User: The target is a helix-turn-helix protein from Oscillospiraceae: MVKILLKKVRWEKNWTVTKVSVMSGVSHSMISDIENEKAVPTINVLCAIARGLQVPVTDLFIDTNGIQGSTKTNVDQI

The starting binder is a nanobody: EVQLVESGGGLVQAGGSLGLSCSASGLILSILPVGWYRQAPGKQREFVARIFKAGTTEYADTVKGRFTISRDNAKNTVYLQMNSLKPEDTAVYYCSSPDLYDNRYWGQGTLVTVSS

A model of the two together, with the target as the first chain:
């Protein structure tokens, strides 16, 4: 399963949804829907958001299935 | 249980250097944004430095060129190297990271005192 990390990145930068919208050109409602898991972004949308946030697009998602196959340690489990 | 533990604080002379560590259990710091913050007596907590999943770093203007954030993924630890320390850097330093859900965690802090 792919988890979208847009909210985490936005929180750490202390940006509003509106600022992400202005900087990325993606609508406020689309960003809000993505963060609330009401919409799944296309790759093009996620890349536009990444450009607006000035982070690589790989900061905005993680494949959790890839991490569950690693050797378990308590610090590596989330 | 999620736990963030800062260490490395202490007393240092102005112009000196000090390295802080933030070790995590219950979180994978290599895949999450991690930030250092500080709070001086009588002041609001302020941002110091952050590092993102792919390694991009950001710094507060007041520390640029003097502080460096880095990460050791094998140790699940984030560092803050502080050089050219000034008395105004005196504060309790905290690390913070979210989980993959809607929770944000803070360490208990480590005190840095810079004497003139």
């Amino acid at each position: 399963m792919v988890k979208i990390l847009l909210k985490k990145v936005r929180w750490e930068k202390n940006w509003t949804v509106t600022k992400v919208s202005v900087m990325s050109g993606v609508s406020h409602s689309m960003i809000s829907d993505i963060e609330n898991e009401k919409a799944v972004p296309t790759i093009n949308v996620l890349c536009a958001i990444a450009r607006g946030l000035q982070v690589p697009v790989t900061d905005l998602f993680i494949d959790t299935n890839g991490i569950q196959g690693s050797t378990k340690t308590n610090v590596d489990q989330i | 249980e999620v736990q963030l533990v800062e260490s490395g604080g202490g007393l240092v002379q102005a112009g000196g250097s000090l390295g802080l560590s933030c070790s995590a259990s219950g979180l994978i710091l290599s895949i999450l944004p991690v930030g250092w913050y500080r709070q001086a007596p009588g002041k609001q907590r302020e941002f110091v430095a952050r590092i993102f999943k792919a390694g991009t770093t950001e710094y507060a203007d007041t520390v640029k060129g003097r502080f460096t954030i880095s990460r050791d993924n094998a140790k699940n630890t984030v560092y803050l190297q502080m050089n050219s320390l000034k008395p105004e850097d005196t504060a309790v330093y905290y690390c913070s990271s979210p989980d993959l859900y809607d929770n944000r965690y803070w360490g208990q802090g480590t005190l840095v005192t810079v004497s003139s």

Where do they meet?

Model: Mainly along a helical stretch of the target from Lys7 to Lys13, and a neighboring patch from Pro56 to Ile62. All structures and binding effects here are computed, not measured. Numbering is sequential along each chain, not an antibody scheme. Each candidate carries substitutions in the nanobody and is compared with the template, the best design so far.

User: Is it true that glycine 35 to valine, in CDR1, would leave binding unaffected?

Model: No, predicted binding drops. Gly35 only grazes target Glu12, and with valine the complex cannot be modelled reliably. A branched side chain may not fit there.

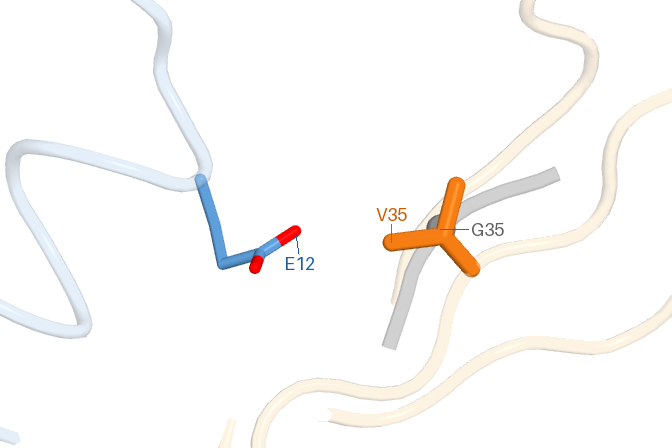
Glycine 35 to valine near target Glu12, with the old side chain gray, the new one orange and target residues blue. Each close-up shows one of several predicted models, with close polar atoms joined by dashes; a bond that most other predictions lack is treated as absent in the text.

User: True or false: leucine 27 to serine, alanine 54 to proline and aspartate 102 to valine, one in each CDR, would together favor binding.

Model: False; they are predicted to disfavor it, leaving no dependable pose. Leu27 has no steady contact, but Ala54's backbone hydrogen-bonds to target Asp59, and Asp102 forms salt bridges with target Lys7 and Lys8. Proline lacks an amide hydrogen and valine lacks charge, so either could be responsible.

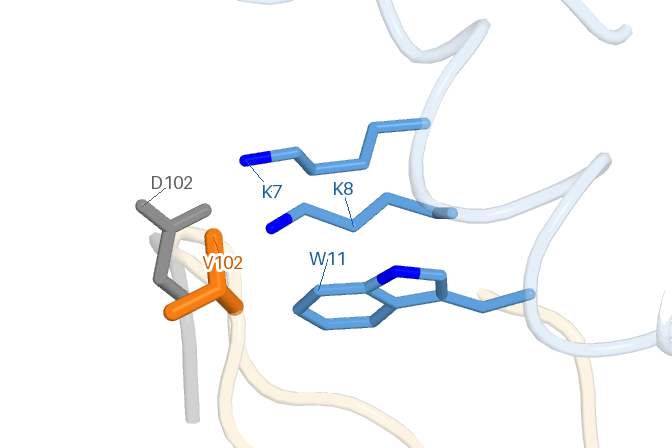
Aspartate 102 to valine, overlaid on the template's pose, with target Lys7, Lys8 and Trp11.

User: How would you rate alanine 54 to serine, in CDR2?

Model: Beneficial, by prediction, and it becomes the template. Serine keeps alanine's packing against target Pro56 and its backbone bond to Asp59. Its small hydroxyl adds a hydrogen bond to that aspartate, which probably explains the gain.

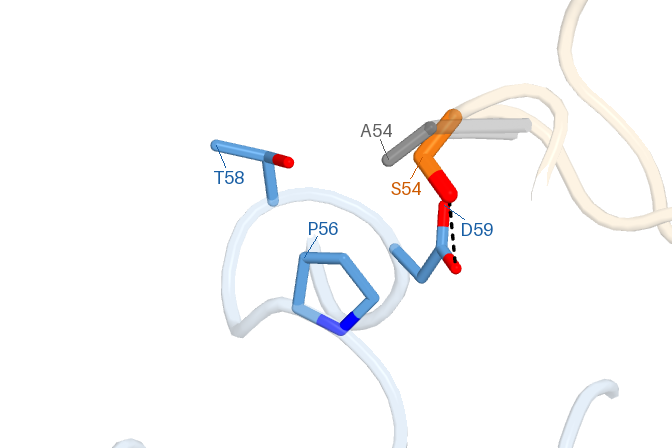
Alanine 54 to serine, with target Pro56, Thr58 and Asp59.

User: Do valine 34 to glutamate, phenylalanine 52 to tyrosine and tyrosine 101 to phenylalanine, across the three CDRs, hurt or help?

Model: They hurt predicted binding, and the pose becomes uncertain. In the template, Val34 hardly reaches the target, Phe52 lies against target Val9, Glu12, Lys13 and Val55, and Tyr101's backbone bonds to target Lys8. A new negative charge near Glu12 is one suspect, though the effects cannot be separated.

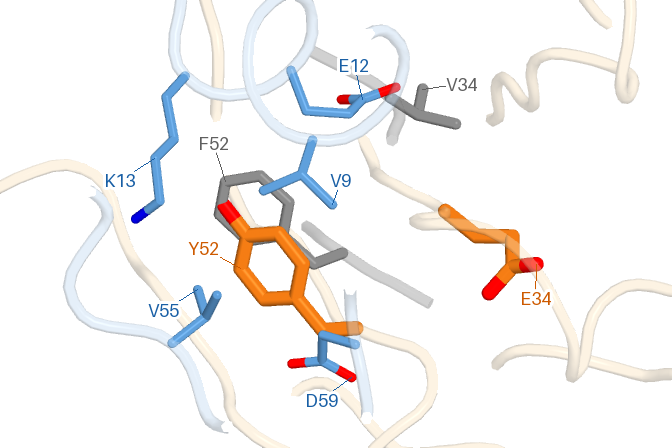
Phenylalanine 52 to tyrosine and valine 34 to glutamate, with target Val9, Glu12, Lys13, Val55 and Asp59.

User: Explain what glycine 26 to serine and valine 34 to isoleucine in CDR1, with arginine 50 to asparagine in CDR2, do to binding.

Model: They are expected to impair it, and no trustworthy pose emerges. Gly26 and Val34 make little or no contact, whereas Arg50 forms a salt bridge with target Glu12 and bonds to its backbone. Short, neutral asparagine cannot supply that bridge, a plausible but unproven cause.

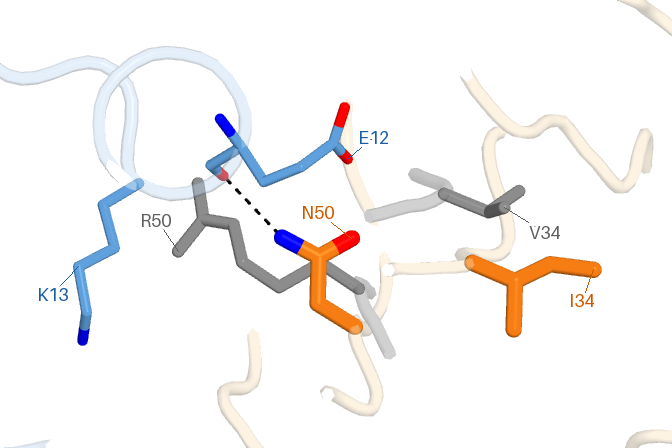
Arginine 50 to asparagine and valine 34 to isoleucine, with target Glu12 and Lys13.

User: Tell me if proline 33 to aspartate, in CDR1, compromises binding.

Model: Yes, predicted binding is severely compromised. Pro33 rests against target Lys8 and Glu12, while the aspartate candidate finds no reliable placement. It probably suffers from trading a rigid, nonpolar ring for a charge that repels Glu12.

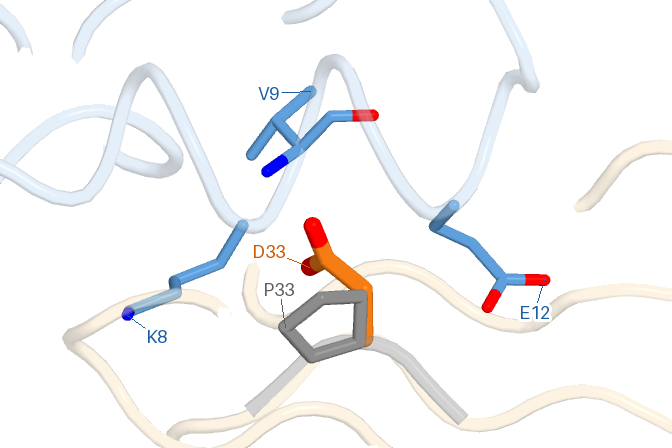
Proline 33 to aspartate, overlaid on the template's pose, with target Lys8, Val9 and Glu12.

User: Would proline 98 to phenylalanine, in CDR3, leave binding unaffected?

Model: No, predicted binding rises sharply, making this the template. Proline packs only against target Lys8, while phenylalanine also reaches Trp11 and Glu12. Its broad ring likely suits the surface formed by the tryptophan and those side chains' hydrocarbon stems. Nearby, binder Pro33 gains contact with target Val9.

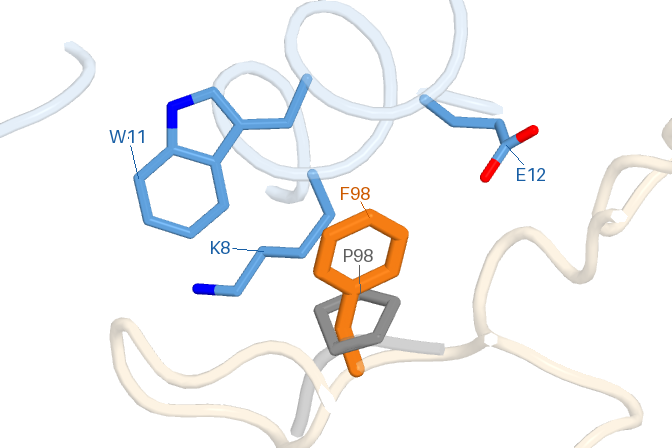
Proline 98 to phenylalanine, with target Lys8, Trp11 and Glu12.

User: True or false: serine 54 to tryptophan in CDR2, with tyrosine 101 to histidine and aspartate 102 to glycine in CDR3, would favor binding.

Model: False; they strongly disfavor modelled binding, with no credible pose. Tryptophan replaces the hydroxyl that bonds to target Asp59 with a bulky ring, and glycine removes the charge paired with target Lys7 and Lys8. Tyr101's contacts with target Lys8 and Ile78 may also suffer. No single cause stands out.

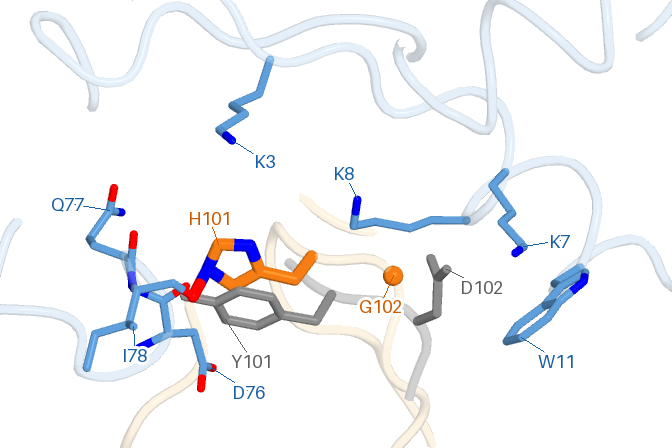
Tyrosine 101 to histidine and aspartate 102 to glycine, with target residues including Lys7, Lys8, Trp11 and Ile78.

User: Rate leucine 32 to asparagine in CDR1, with threonine 56 to valine and threonine 57 to isoleucine in CDR2.

Model: Most likely beneficial, and all three enter the template. Asn32 hydrogen-bonds to target Lys8, which leucine only brushed, and nonpolar Val56 packs against target Pro56, which threonine scarcely met. Position 57 has no steady contact either way. The gains apparently outweigh binder Asp102 losing its Lys7 salt bridge and Trp11 packing, but the credit belongs to the group.

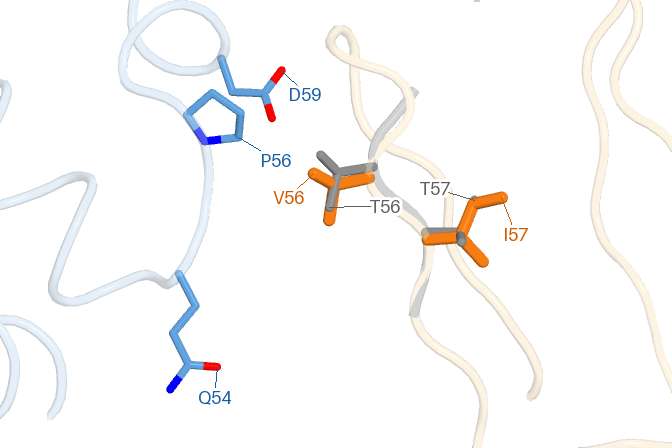
Threonine 56 to valine and threonine 57 to isoleucine, with target Gln54, Pro56 and Asp59.

User: Say whether glycine 35 to leucine in CDR1, with lysine 53 to leucine and serine 54 to phenylalanine in CDR2, hurts or helps.

Model: The combination hurts predicted binding badly and yields no dependable pose. Lys53 hydrogen-bonds to the backbone of target Thr58 and Phe61, and Ser54's hydroxyl to Asp59. Nonpolar side chains can do neither, and leucine may also crowd position 35.

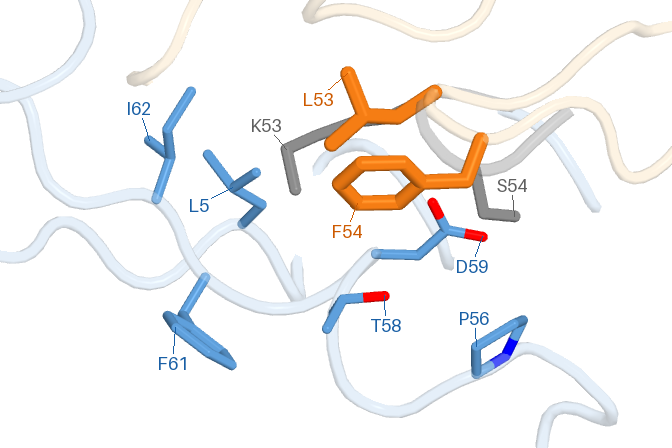
Serine 54 to phenylalanine and lysine 53 to leucine, overlaid on the template's pose, with target Pro56, Thr58, Asp59, Phe61 and Ile62.

User: What does glycine 26 to serine, in CDR1, do by itself?

Model: It impairs predicted binding. Glycine skims target Gln77, and serine makes no steady contact. Binder Asp102 and Arg104 even gain contacts, so the interface does not explain the decline.

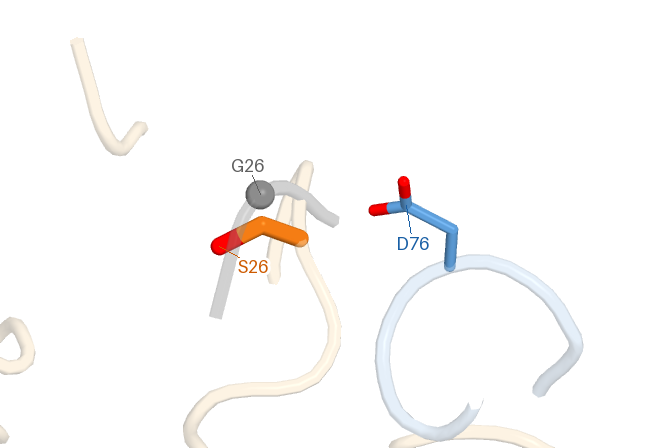
Glycine 26 to serine, with target Asp76.

User: Do lysine 53 to arginine in CDR2, with aspartate 99 to arginine and leucine 100 to phenylalanine in CDR3, compromise binding?

Model: Yes, heavily, in the prediction. Arg53 keeps the bonds to target Thr58 and Phe61 but loses lysine's contacts with Asp59 and Ile62. Arg99 gives up a backbone bond to target Lys8 for contacts with Asp76 and Gln77, and binder Asp102 loses its Lys8 salt bridge. Phe100 packs more widely than leucine, adding target Leu5 and Lys8, which seemingly cannot compensate.

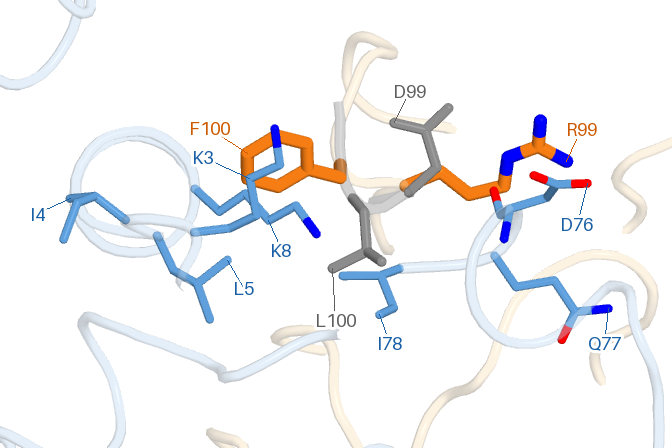
Leucine 100 to phenylalanine and aspartate 99 to arginine, with target residues including Leu5, Lys8, Asp76, Gln77 and Ile78.

User: Is it true that glycine 26 to tyrosine, in CDR1, would leave binding unaffected?

Model: Yes, predicted binding is essentially unaffected, so the template stays. Tyrosine, like glycine, only skims target Gln77. Since this large ring is tolerated, size alone is unlikely to explain serine's result.

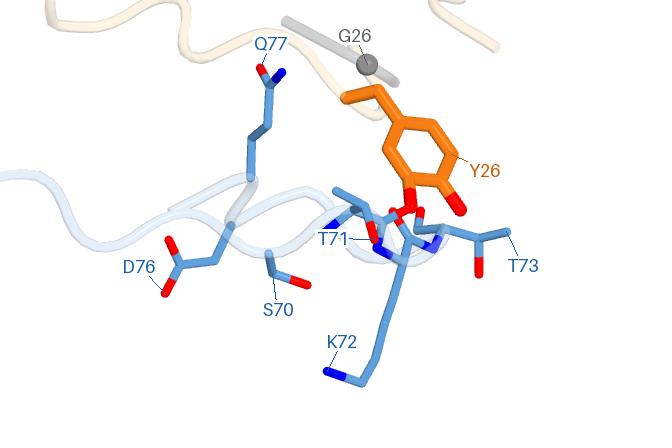
Glycine 26 to tyrosine, with target residues Ser70 to Thr73, Asp76 and Gln77.

User: True or false: phenylalanine 52 to tyrosine alone, in CDR2, would favor binding.

Model: False; it is predicted to disfavor binding. Tyrosine gains a hydrogen bond to target Lys13 and contacts with Val55 and Asp59, but loses phenylalanine's packing against Glu12. Binder Arg50 also stops packing against Lys13. Accommodating the hydroxyl may disturb the fit more than the new bond repays.

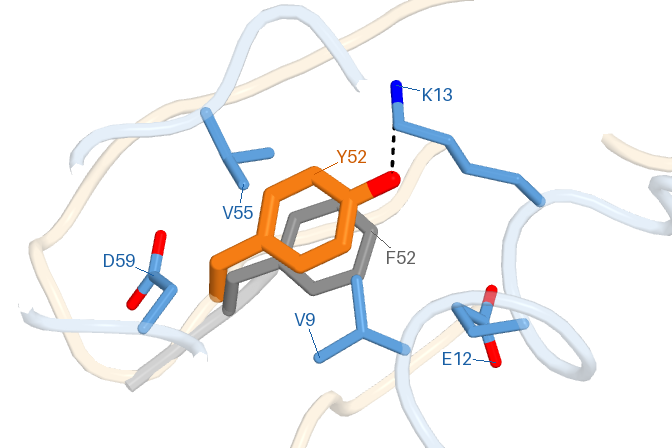
Phenylalanine 52 to tyrosine, with target Val9, Glu12, Lys13, Val55 and Asp59.

User: Rate arginine 50 to serine and lysine 53 to threonine in CDR2, with arginine 104 to leucine in CDR3.

Model: Very harmful, most likely, with no reliable pose. Both arginines form salt bridges with target Glu12, and Lys53 reaches the target backbone at Thr58 and Phe61. Shorter, neutral replacements probably cannot sustain these links, though their individual costs are unknown.

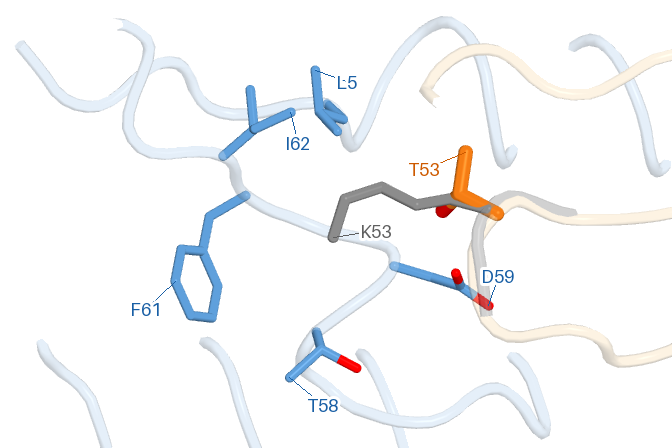
Lysine 53 to threonine, overlaid on the template's pose, with target Leu5, Thr58, Asp59, Phe61 and Ile62.

User: Does phenylalanine 98 to leucine, in CDR3, hurt or help?

Model: It hurts predicted binding greatly. Leucine keeps contact with target Lys8 but loses Trp11 and Glu12, and binder Pro33 no longer packs against target Val9. Proline had the same limited reach, suggesting that this position needs the ring's breadth as well as hydrophobicity.

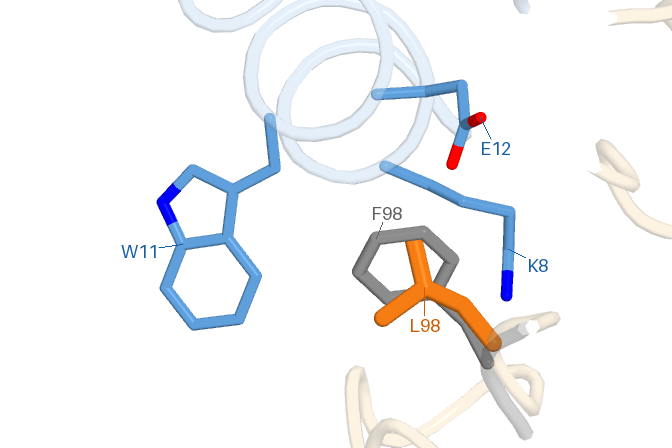
Phenylalanine 98 to leucine, with target Lys8, Trp11 and Glu12.

User: Explain what tyrosine 101 to valine, in CDR3, does to binding.

Model: It leaves predicted binding about unchanged, and the template stands. Tyr101 now makes only glancing contact with target Lys3, Lys8 and Ile78, and valine still brushes both lysines. This ring apparently contributes little.

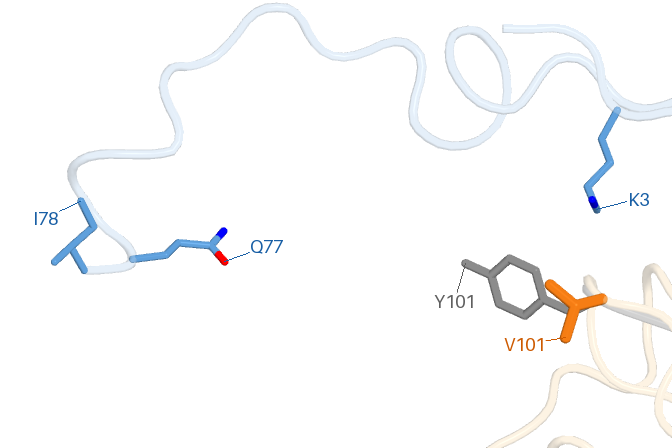
Tyrosine 101 to valine, with target Lys3, Gln77 and Ile78.

User: Which design is best overall?

Model: The one carrying Asn32, Ser54, Val56, Ile57 and Phe98, which has a confidently modelled interface and is predicted to bind far better than the start: EVQLVESGGGLVQAGGSLGLSCSASGLILSINPVGWYRQAPGKQREFVARIFKSGVIEYADTVKGRFTISRDNAKNTVYLQMNSLKPEDTAVYYCSSFDLYDNRYWGQGTLVTVSS

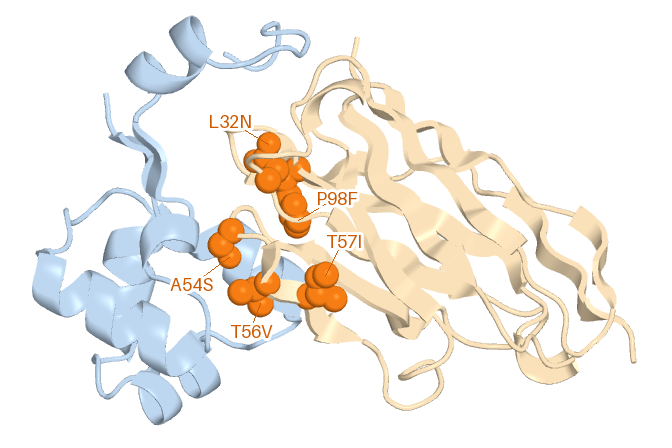
The final complex, with the target pale blue, the binder pale orange and side chains that differ from the start as orange spheres.

User: What does this target want from a binder?

Model: The predictions favor close packing along the target's helix: a broad aromatic ring at binder position 98 across Lys8, Trp11 and Glu12, with Pro33 and Phe52 against Val9 and Glu12. Complementary partners surround this core. Binder Arg50, Arg104 and framework Tyr37 engage Glu12, binder Glu58 pairs with Lys13, and binder Asp102 and Asn32 engage Lys8. At the neighboring patch, the favored design uses long Lys53 to reach the target backbone, a small hydroxyl at 54 for Asp59, and nonpolar Val56 against Pro56. Support for the charged partners, Asn32 and Val56 comes only from contacts and combined substitutions.

The predictions argue against leucine or proline at 98, aspartate at 33, tyrosine at 52, valine at 35 and serine at 26, and against combinations that strip the charges or put bulk at 54. They favor preserving the helix packing and its salt bridges over simply adding contacts.